The target is a DUF1905 domain-containing protein from Flavobacteriaceae.

Target sequence: MKELKTAPFTVTLIDTYNIYIPYNIFRPFADQKMGRVQVEITHENYHLKFYAAVKRDKGSGDFKMMFSKQKQKELQINLGDSFTMQLFEDTSKYGVDVPEELEEVFLTDFEAFTIFETLTKGKQRSIIYGVKRFKTSQQKIDKALILCENLKRRNFDPMKIFKLE

Starting minibinder sequence: QRPLTPFEEAVIALRDFLESDSDSDDEDDIDEAFASVYQQFPGDLDAFTPEQIAQLFNLIREHYRRRQ

Predicted complex (target, then binder):
Amino acid sequence: MKELKTAPFTVTLIDTYNIYIPYNIFRPFADQKMGRVQVEITHENYHLKFYAAVKRDKGSGDFKMMFSKQKQKELQINLGDSFTMQLFEDTSKYGVDVPEELEEVFLTDFEAFTIFETLTKGKQRSIIYGVKRFKTSQQKIDKALILCENLKRRNFDPMKIFKLE
Amino acid sequence: QRPLTPFEEAVIALRDFLESDSDSDDEDDIDEAFASVYQQFPGDLDAFTPEQIAQLFNLIREHYRRRQ
Repeated sequence: MKELKTAPFTVTLIDTYNIYIPYNIFRPFADQKMGRVQVEITHENYHLKFYAAVKRDKGSGDFKMMFSKQKQKELQINLGDSFTMQLFEDTSKYGVDVPEELEEVFLTDFEAFTIFETLTKGKQRSIIYGVKRFKTSQQKIDKALILCENLKRRNFDPMKIFKLE
Repeated sequence: QRPLTPFEEAVIALRDFLESDSDSDDEDDIDEAFASVYQQFPGDLDAFTPEQIAQLFNLIREHYRRRQ
């Protein structure tokens, strides 16, 4: 067995934006210094998979991850609800799925892609998520082209990287 | 006690995330924190004003400045 995973376990949502994971359940990941995981949540007939950073909560001694209101709505989870969770080792290249539009733009601008590959994993994720939030395929393409110009100019500021000045 | 706005809830969640202690490695760098904002609030970011988004990112910058 090369990839670490938990058995499915039950979680109750007790905080508006955080899921708390029992210390003993997360400890195998923490022992290997894994601060990111792939998450699967099942609630009733709703299912979601996503990647998340996990940090230790000093107050409880357990671990926690952020759990957005958007994900809560997708899963139909409210405060006080219980749901099934399972954690897996994150084996992805970036810890996030790359939009087709960004992949295509990087194929046409290899200089920008080469610079992108030199960035930290956190910066790469910030950029990929930044592209994903644009709603239409054309917006994603347009913003990815702007991103490539900023990469070549060595402008990596997440507030400015999708804008031309 | 009034209900919090979505932005006030996001600020609290981000602050709690940043104040968390990790016994693993130093993956607390500023780049990972920025990625966390985009990853955890994608739909909410569309609803926030540019000033509100700047406040979230400045909270990250200030947090890491204090740890130096």

Every structure and outcome here is a computed prediction, and none has been measured in a laboratory.

Round 1 applies D16T/F17E to the starting design, the first incumbent. In binder helix 1, F17 rests against target K55 and M66, while D16 grazes target N18 and K64. The change seems to hurt predicted binding. The variant cannot be placed confidently on the target, plausibly because glutamate is a poor substitute for a ring lying against methionine and the hydrocarbon stem of lysine, though D16T may contribute.

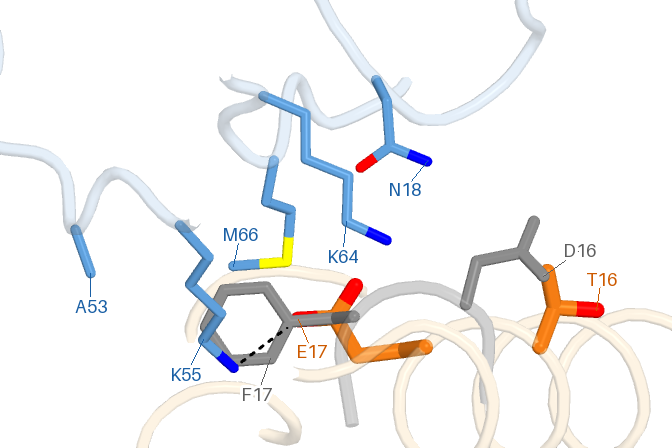
F17E and D16T near target N18, K55, K64 and M66, with old side chains gray, new ones orange and target residues blue. In every panel, a dashed line is a polar contact in that particular model; a bond that most other predictions lack is treated as absent in the text.

Round 2 tries A35T/Q40V in helix 2, where A35 lies against target R125 and S126, and Q40 against target M66. As far as predicted binding goes, the pair is about neutral, and the incumbent stays. T35 hydrogen-bonds to the backbone of target S126 and meets Y129, while V40 touches target Y17, M66 and S68. Binder Y38 loses its packing with target S126, which may offset these gains.

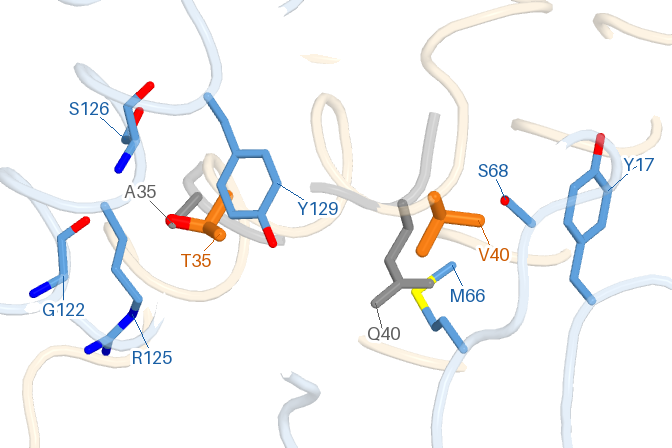
Q40V and A35T with target Y17, M66, S68, S126 and Y129.

Round 3 makes Y38E/D46N. Binder Y38 lies across target S126, Y129, G130 and R133 and hydrogen-bonds to the P158 backbone; D46, in helix 3, only brushes target R133 and K135. Versus the incumbent, the variant is predicted to be the weaker binder. No reliable pose emerges. Losing the broad aromatic surface of tyrosine is the likelier cause, although the edits are not separated.

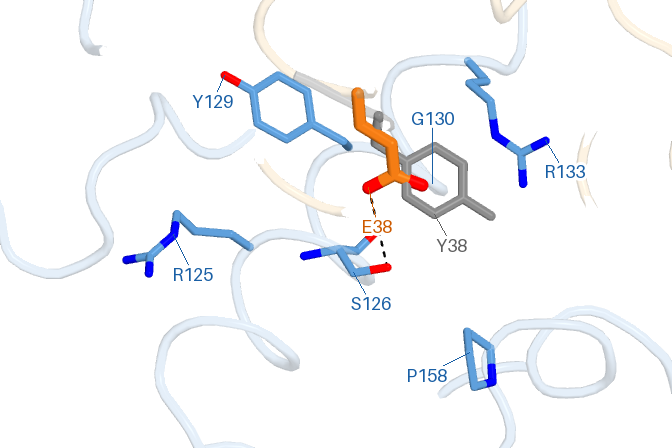
Y38E among target S126, Y129, G130, R133 and P158.

Round 4 tests S24E/A35L. Binder S24 is a loop residue without a steady partner, and A35 faces target R125 and S126. The predicted affinity trails that of the incumbent, and the binding geometry becomes uncertain. Leucine may be too bulky where helix 2 approaches the target helix, even though the smaller threonine is tolerated.

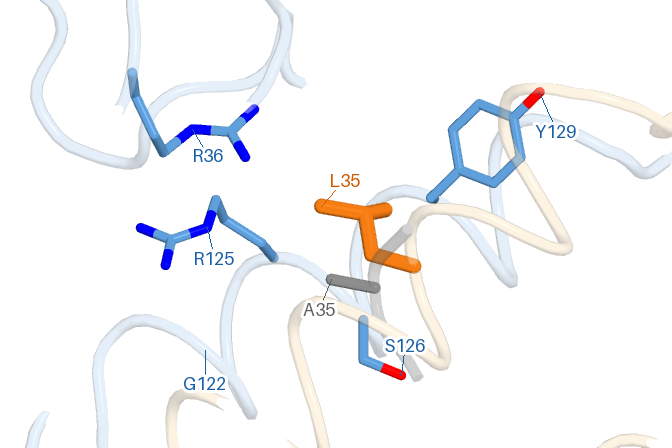
A35L beside target G122, R125, S126 and Y129.

Round 5 combines D16Y/A35L, replacing the same alanine along with the aspartate that skims target N18 and K64. By the model's reckoning, this variant binds more weakly than the incumbent. It too lacks a dependable pose. Two losses sharing A35L strengthen the case for crowding, without isolating it.

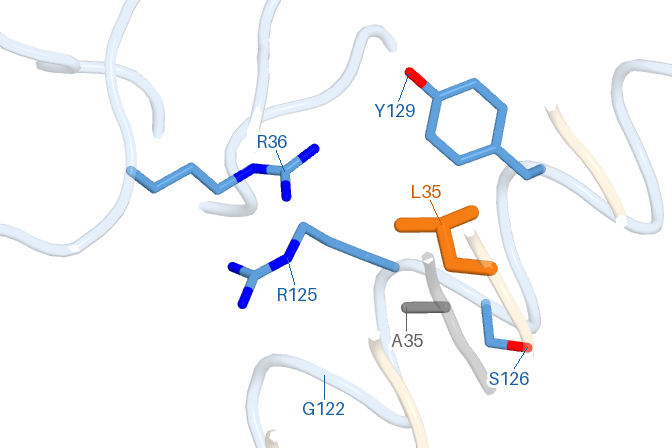
A35L with target R36, G122, R125 and S126.

Round 6 introduces A10W/Q40L. Binder A10, in helix 1, has no stable contact, and Q40 leans on target M66. The variant is predicted to be roughly affinity-preserving and is not kept. W10 now reaches target Y17, and L40 touches both that tyrosine and target M66. Extra hydrophobic contact in this area apparently brings no net benefit.

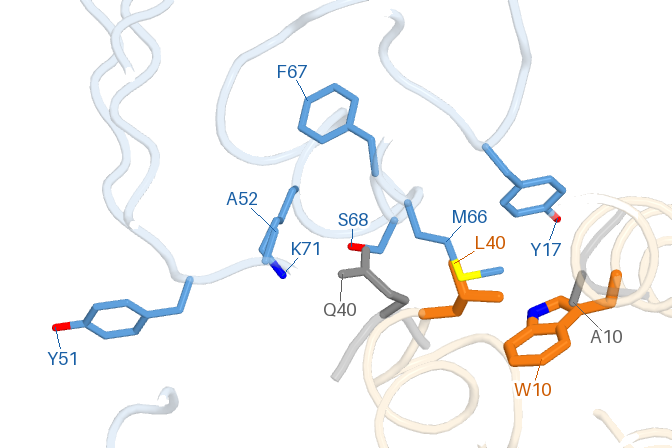
Q40L and A10W near target Y17, M66 and S68.

Round 7 makes A10G/E32D/F57L/Y64I. Binder A10 has no regular partner, while E32 forms salt bridges with target R36 and R125. In helix 4, F57 rests on target M159 and Y64 grazes target K55. The change seems to do little to predicted binding, so the incumbent stands. D32 retains target R125 and L57 retains target M159; G10 brushes target Y17, and I64 makes no lasting contact. The pose shifts, bringing binder L14 onto target M66 but breaking the salt bridges of binder E9 and R61. Preserving the acid at 32 and a hydrophobe at 57 may explain the tolerance.

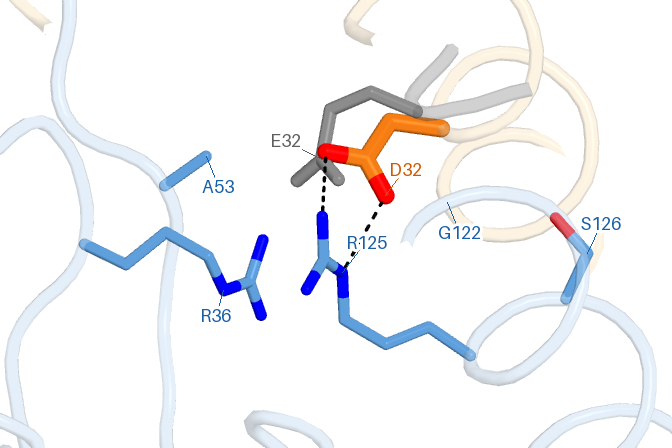
E32D near target R36 and R125.

Round 8 tries D31S/F41N. In helix 2, D31 hydrogen-bonds to target T120, lies against G122 and K123, and pairs with the charge of K123. Binder loop residue F41 just reaches target M66. As far as modelled binding goes, the pair is detrimental, leaving no trustworthy pose. Serine lacks the charge that suits aspartate to the start of this lysine-rich target helix, though removing F41 could also disturb the binder's own packing.

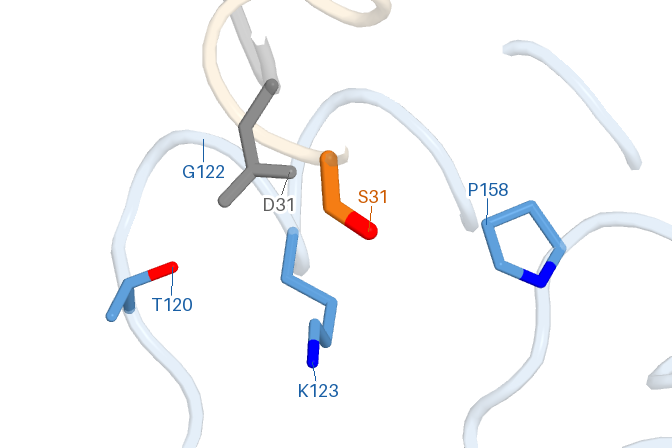
D31S beside target T120, G122 and K123.

Round 9 tests D21Y/E32L. Binder loop residue D21 shares a backbone hydrogen bond with target R56 and touches K58, while E32 pairs with target R36 and R125. Versus the incumbent, the variant is expected to be the weaker binder. Its placement is unresolved, but stripping acids from a surface facing so many basic residues is a plausible cause.

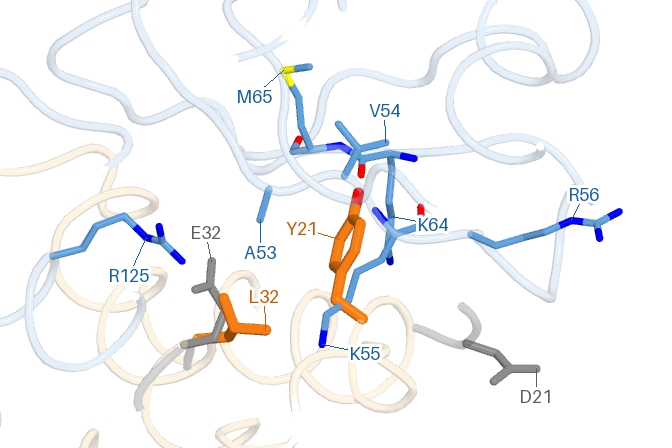
D21Y and E32L, with the variant laid onto the earlier design's pose, near target K55, R56, K64 and R125.

Round 10 makes E27D/Q40N, shortening each side chain by a methylene group. Binder loop residue E27 has no steady contact, and Q40 touches target M66. The predicted affinity far exceeds that of the incumbent, and both edits are carried forward. D27 still has no regular partner, and N40 still touches target M66. Elsewhere, binder D31 settles against target T120, and binder E32 and A35 engage target G122, while some contacts, including the salt bridge from E32 to target R36, disappear. Helix 2 may be seated better, but the contacts do not explain so large a gain or show which edit supplies it.

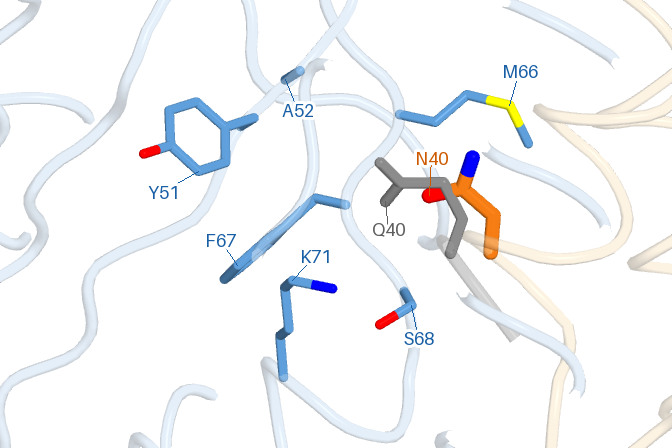
Q40N near target Y51, M66 and S68.

Round 11 applies F17D/Y38R/Q39E/N40K to the new incumbent. Binder F17 contacts target K55 and M66, Y38 contacts target S126, P158 and M159, Q39 hydrogen-bonds to target Y129 and the Y51 backbone, and N40 meets target M66. By the model's reckoning, the variant is a far weaker binder. No convincing complex forms, probably because charged groups are costly to bury where uncharged side chains had packed.

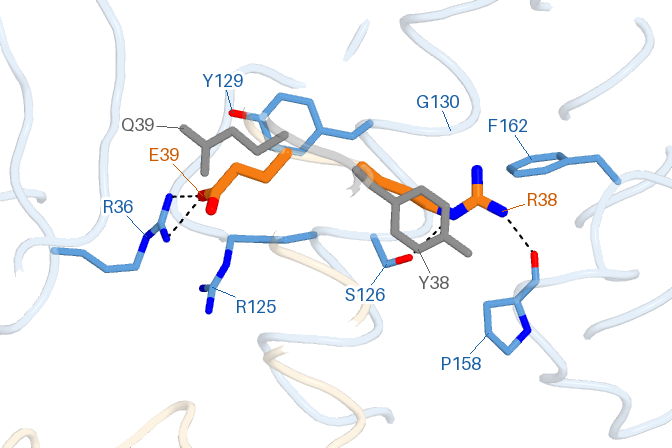
Y38R and Q39E among target R36, S126, Y129 and P158.

Round 12 introduces E9D/D23V. Binder E9, in helix 1, forms a salt bridge with target K69, and loop residue D23 skims target A30, K33, R56 and F63. The variant is predicted to be affinity-enhancing and becomes the incumbent. D9 keeps the salt bridge and also packs against and hydrogen-bonds to target Y17. V23 nestles among target F26, A30, K33, G35 and F63, and neighboring binder residues S20, D21 and S24 gain contacts. This largely nonpolar pocket should suit valine better than aspartate, although either edit could contribute.

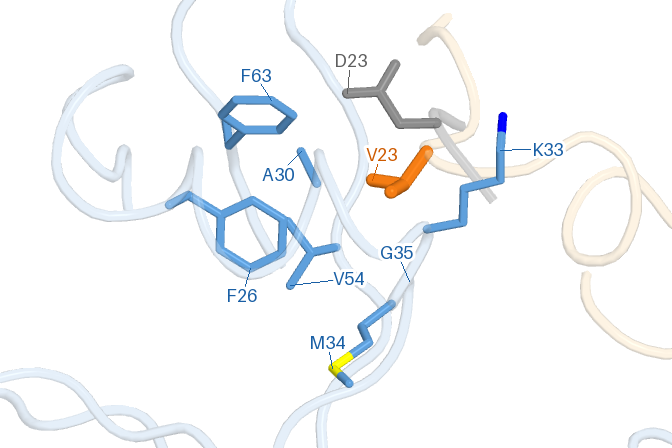
D23V among target F26, A30, K33, G35 and F63.

Round 13 tries D46L/L59I. Binder D46 now forms a salt bridge with target R133, whereas L59, in helix 4, has no consistent target contact. The change seems to do nothing appreciable to predicted binding and is set aside. L46 lies against target R133 and F134, and I59 remains unengaged. Nonpolar packing may roughly repay the lost charge pair.

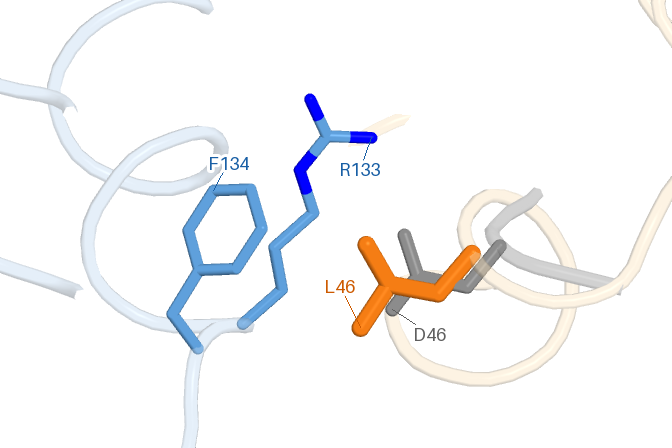
D46L beside target R133 and F134.

Round 14 tests V23F/A35D. Binder V23 occupies the pocket by target F26 and F63, while A35 touches target G122 and hydrogen-bonds through its backbone to S126. As far as predicted binding goes, the pair is strongly detrimental. F23 extends to target M34, V54 and K55, and D35 forms salt bridges with target R36 and R125. However, binder S20 and E32 lose hydrogen bonds, and Y38 leaves target P158. The larger side chains may win their own contacts by displacing their neighbors.

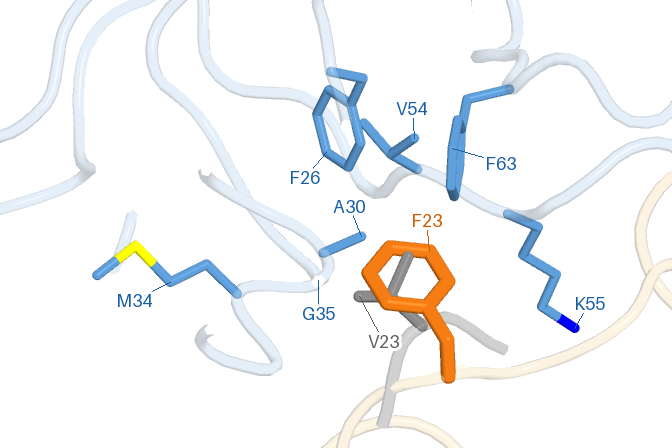
V23F among target F26, M34, V54, K55 and F63.

Round 15 makes S20E/V23W. Binder loop residue S20 contacts target K55 and hydrogen-bonds to K64, and V23 sits in its pocket. The computed affinity trails that of the incumbent by a wide margin. E20 pairs with target K64 but approaches the like-charged D57. W23 spreads across the pocket and hydrogen-bonds to the target V54 backbone, while the backbone bond between binder D21 and target R56 is lost. Repulsion, a distorted loop or both could be responsible.

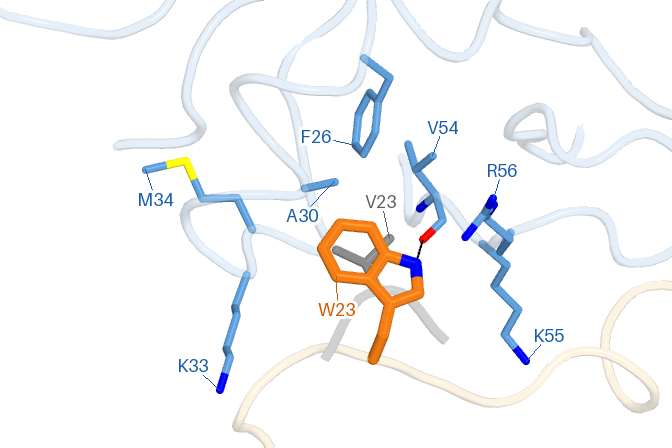
V23W among target F26, A30, K33, V54 and R56.

Round 16 alters helix 2 with A35D/Y38I/Q39E/N40F. In the incumbent, A35 meets target G122 and S126, Y38 meets target S126, P158 and M159, Q39 bonds to target Y51 and Y129, and N40 touches target M66. By the model's reckoning, the variant binds far more weakly. D35 and E39 both pair with target R36, and F40 covers target Y17, M66, F67 and S68. Yet I38 does not reach target P158 or M159, and E39 lacks the glutamine's hydrogen bonds. The new salt bridges appear to be poor compensation for the original fit.

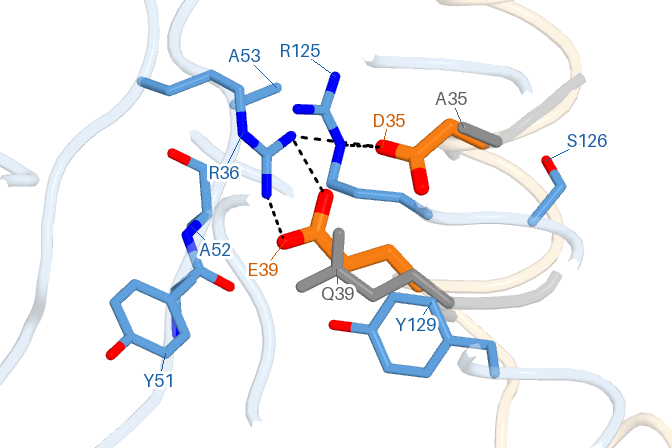
Q39E and A35D near target R36, Y51, R125 and Y129.

Round 17 tries I12V/V23N/F34Y/I53F. Binder I12 rests on target Y17, V23 fills the pocket, F34 grazes target S126, and I53, in helix 4, touches target M159. The variant is predicted to be sharply affinity-lowering. Y34 gains target P158, but V12 and F53 lose their partners. N23 hydrogen-bonds to the target V54 backbone and keeps only F63 of the pocket packing. The loss of nonpolar contact at several sites is a likely reason.

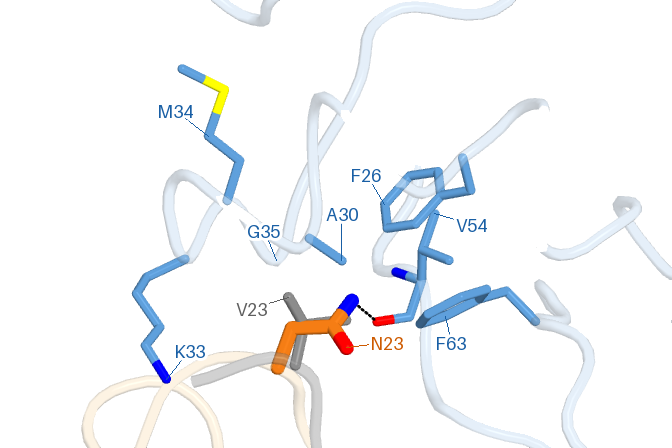
V23N near target F26, A30, V54 and F63.

Round 18 introduces F17Y/E19D/D46L/P50E. Binder F17 lies on target K55 and M66, the E19 backbone bonds to target K58, D46 pairs with target R133, and P50, in helix 4, has no steady partner. The change seems to help predicted binding, and all these edits are kept. Binder Y17 preserves the phenylalanine's contacts, D19 adds a salt bridge to target K58, L46 rests on target R133 and F134, and E50 pairs with target K163. Since D46L belongs to a neutral pair in round 13, the new salt bridges are an attractive explanation, but no variant isolates them.

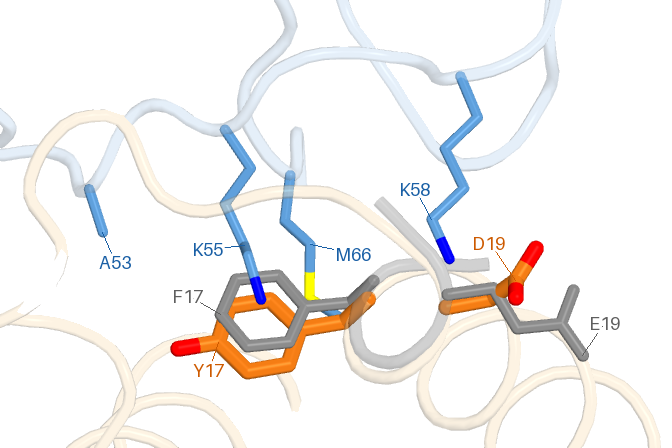
F17Y and E19D near target K55, K58 and M66.

The best design overall is this last variant, which carries E9D/F17Y/E19D/D23V/E27D/Q40N/D46L/P50E. It has a confidently modelled interface and is predicted to bind far better than the starting design.

Final sequence: QRPLTPFEDAVIALRDYLDSDSVSDDDDDIDEAFASVYQNFPGDLLAFTEEQIAQLFNLIREHYRRRQ

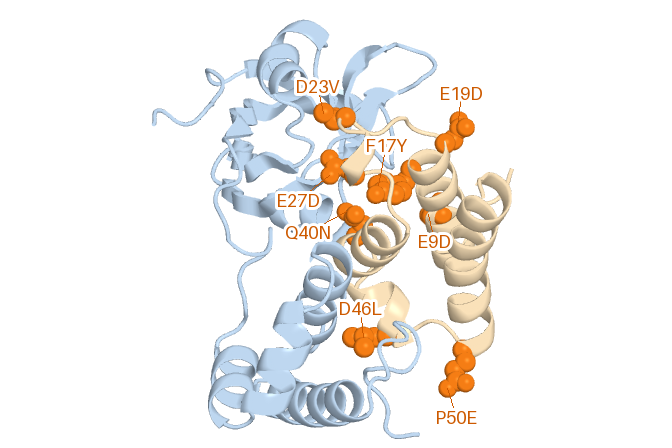
The whole final complex, with the target pale blue, the binder pale orange and side chains that differ from the start as orange spheres.

The predictions favor a binder that meets this basic target with well-placed acids: D9 for target K69, D19 for K58, D31 for T120 and K123, E32 for R125, and E50 for K163. Between them they favor uncharged packing, with an aromatic ring at binder position 17 against target K55 and M66, tyrosine at 38 against target S126 and P158, and isoleucines at 12 and 53 against target Y17 and M159, respectively. Glutamine at 39 supplies hydrogen bonds to target Y51 and Y129.

Compact side chains are preferred at several binder positions: valine at 23 in the pocket by target F26 and F63, alanine at 35 against the target helix, serine at 20, and asparagine at 40, which arrives together with D27. Although the edits are always tested in groups, the predictions argue against charge at 17, 38 or 39, large aromatic or polar residues at 23, leucine or aspartate at 35, and removal of the acids at 31 and 32. They also caution against judging an edit by its new contacts alone, since these can come at the cost of backbone hydrogen bonds and packing nearby.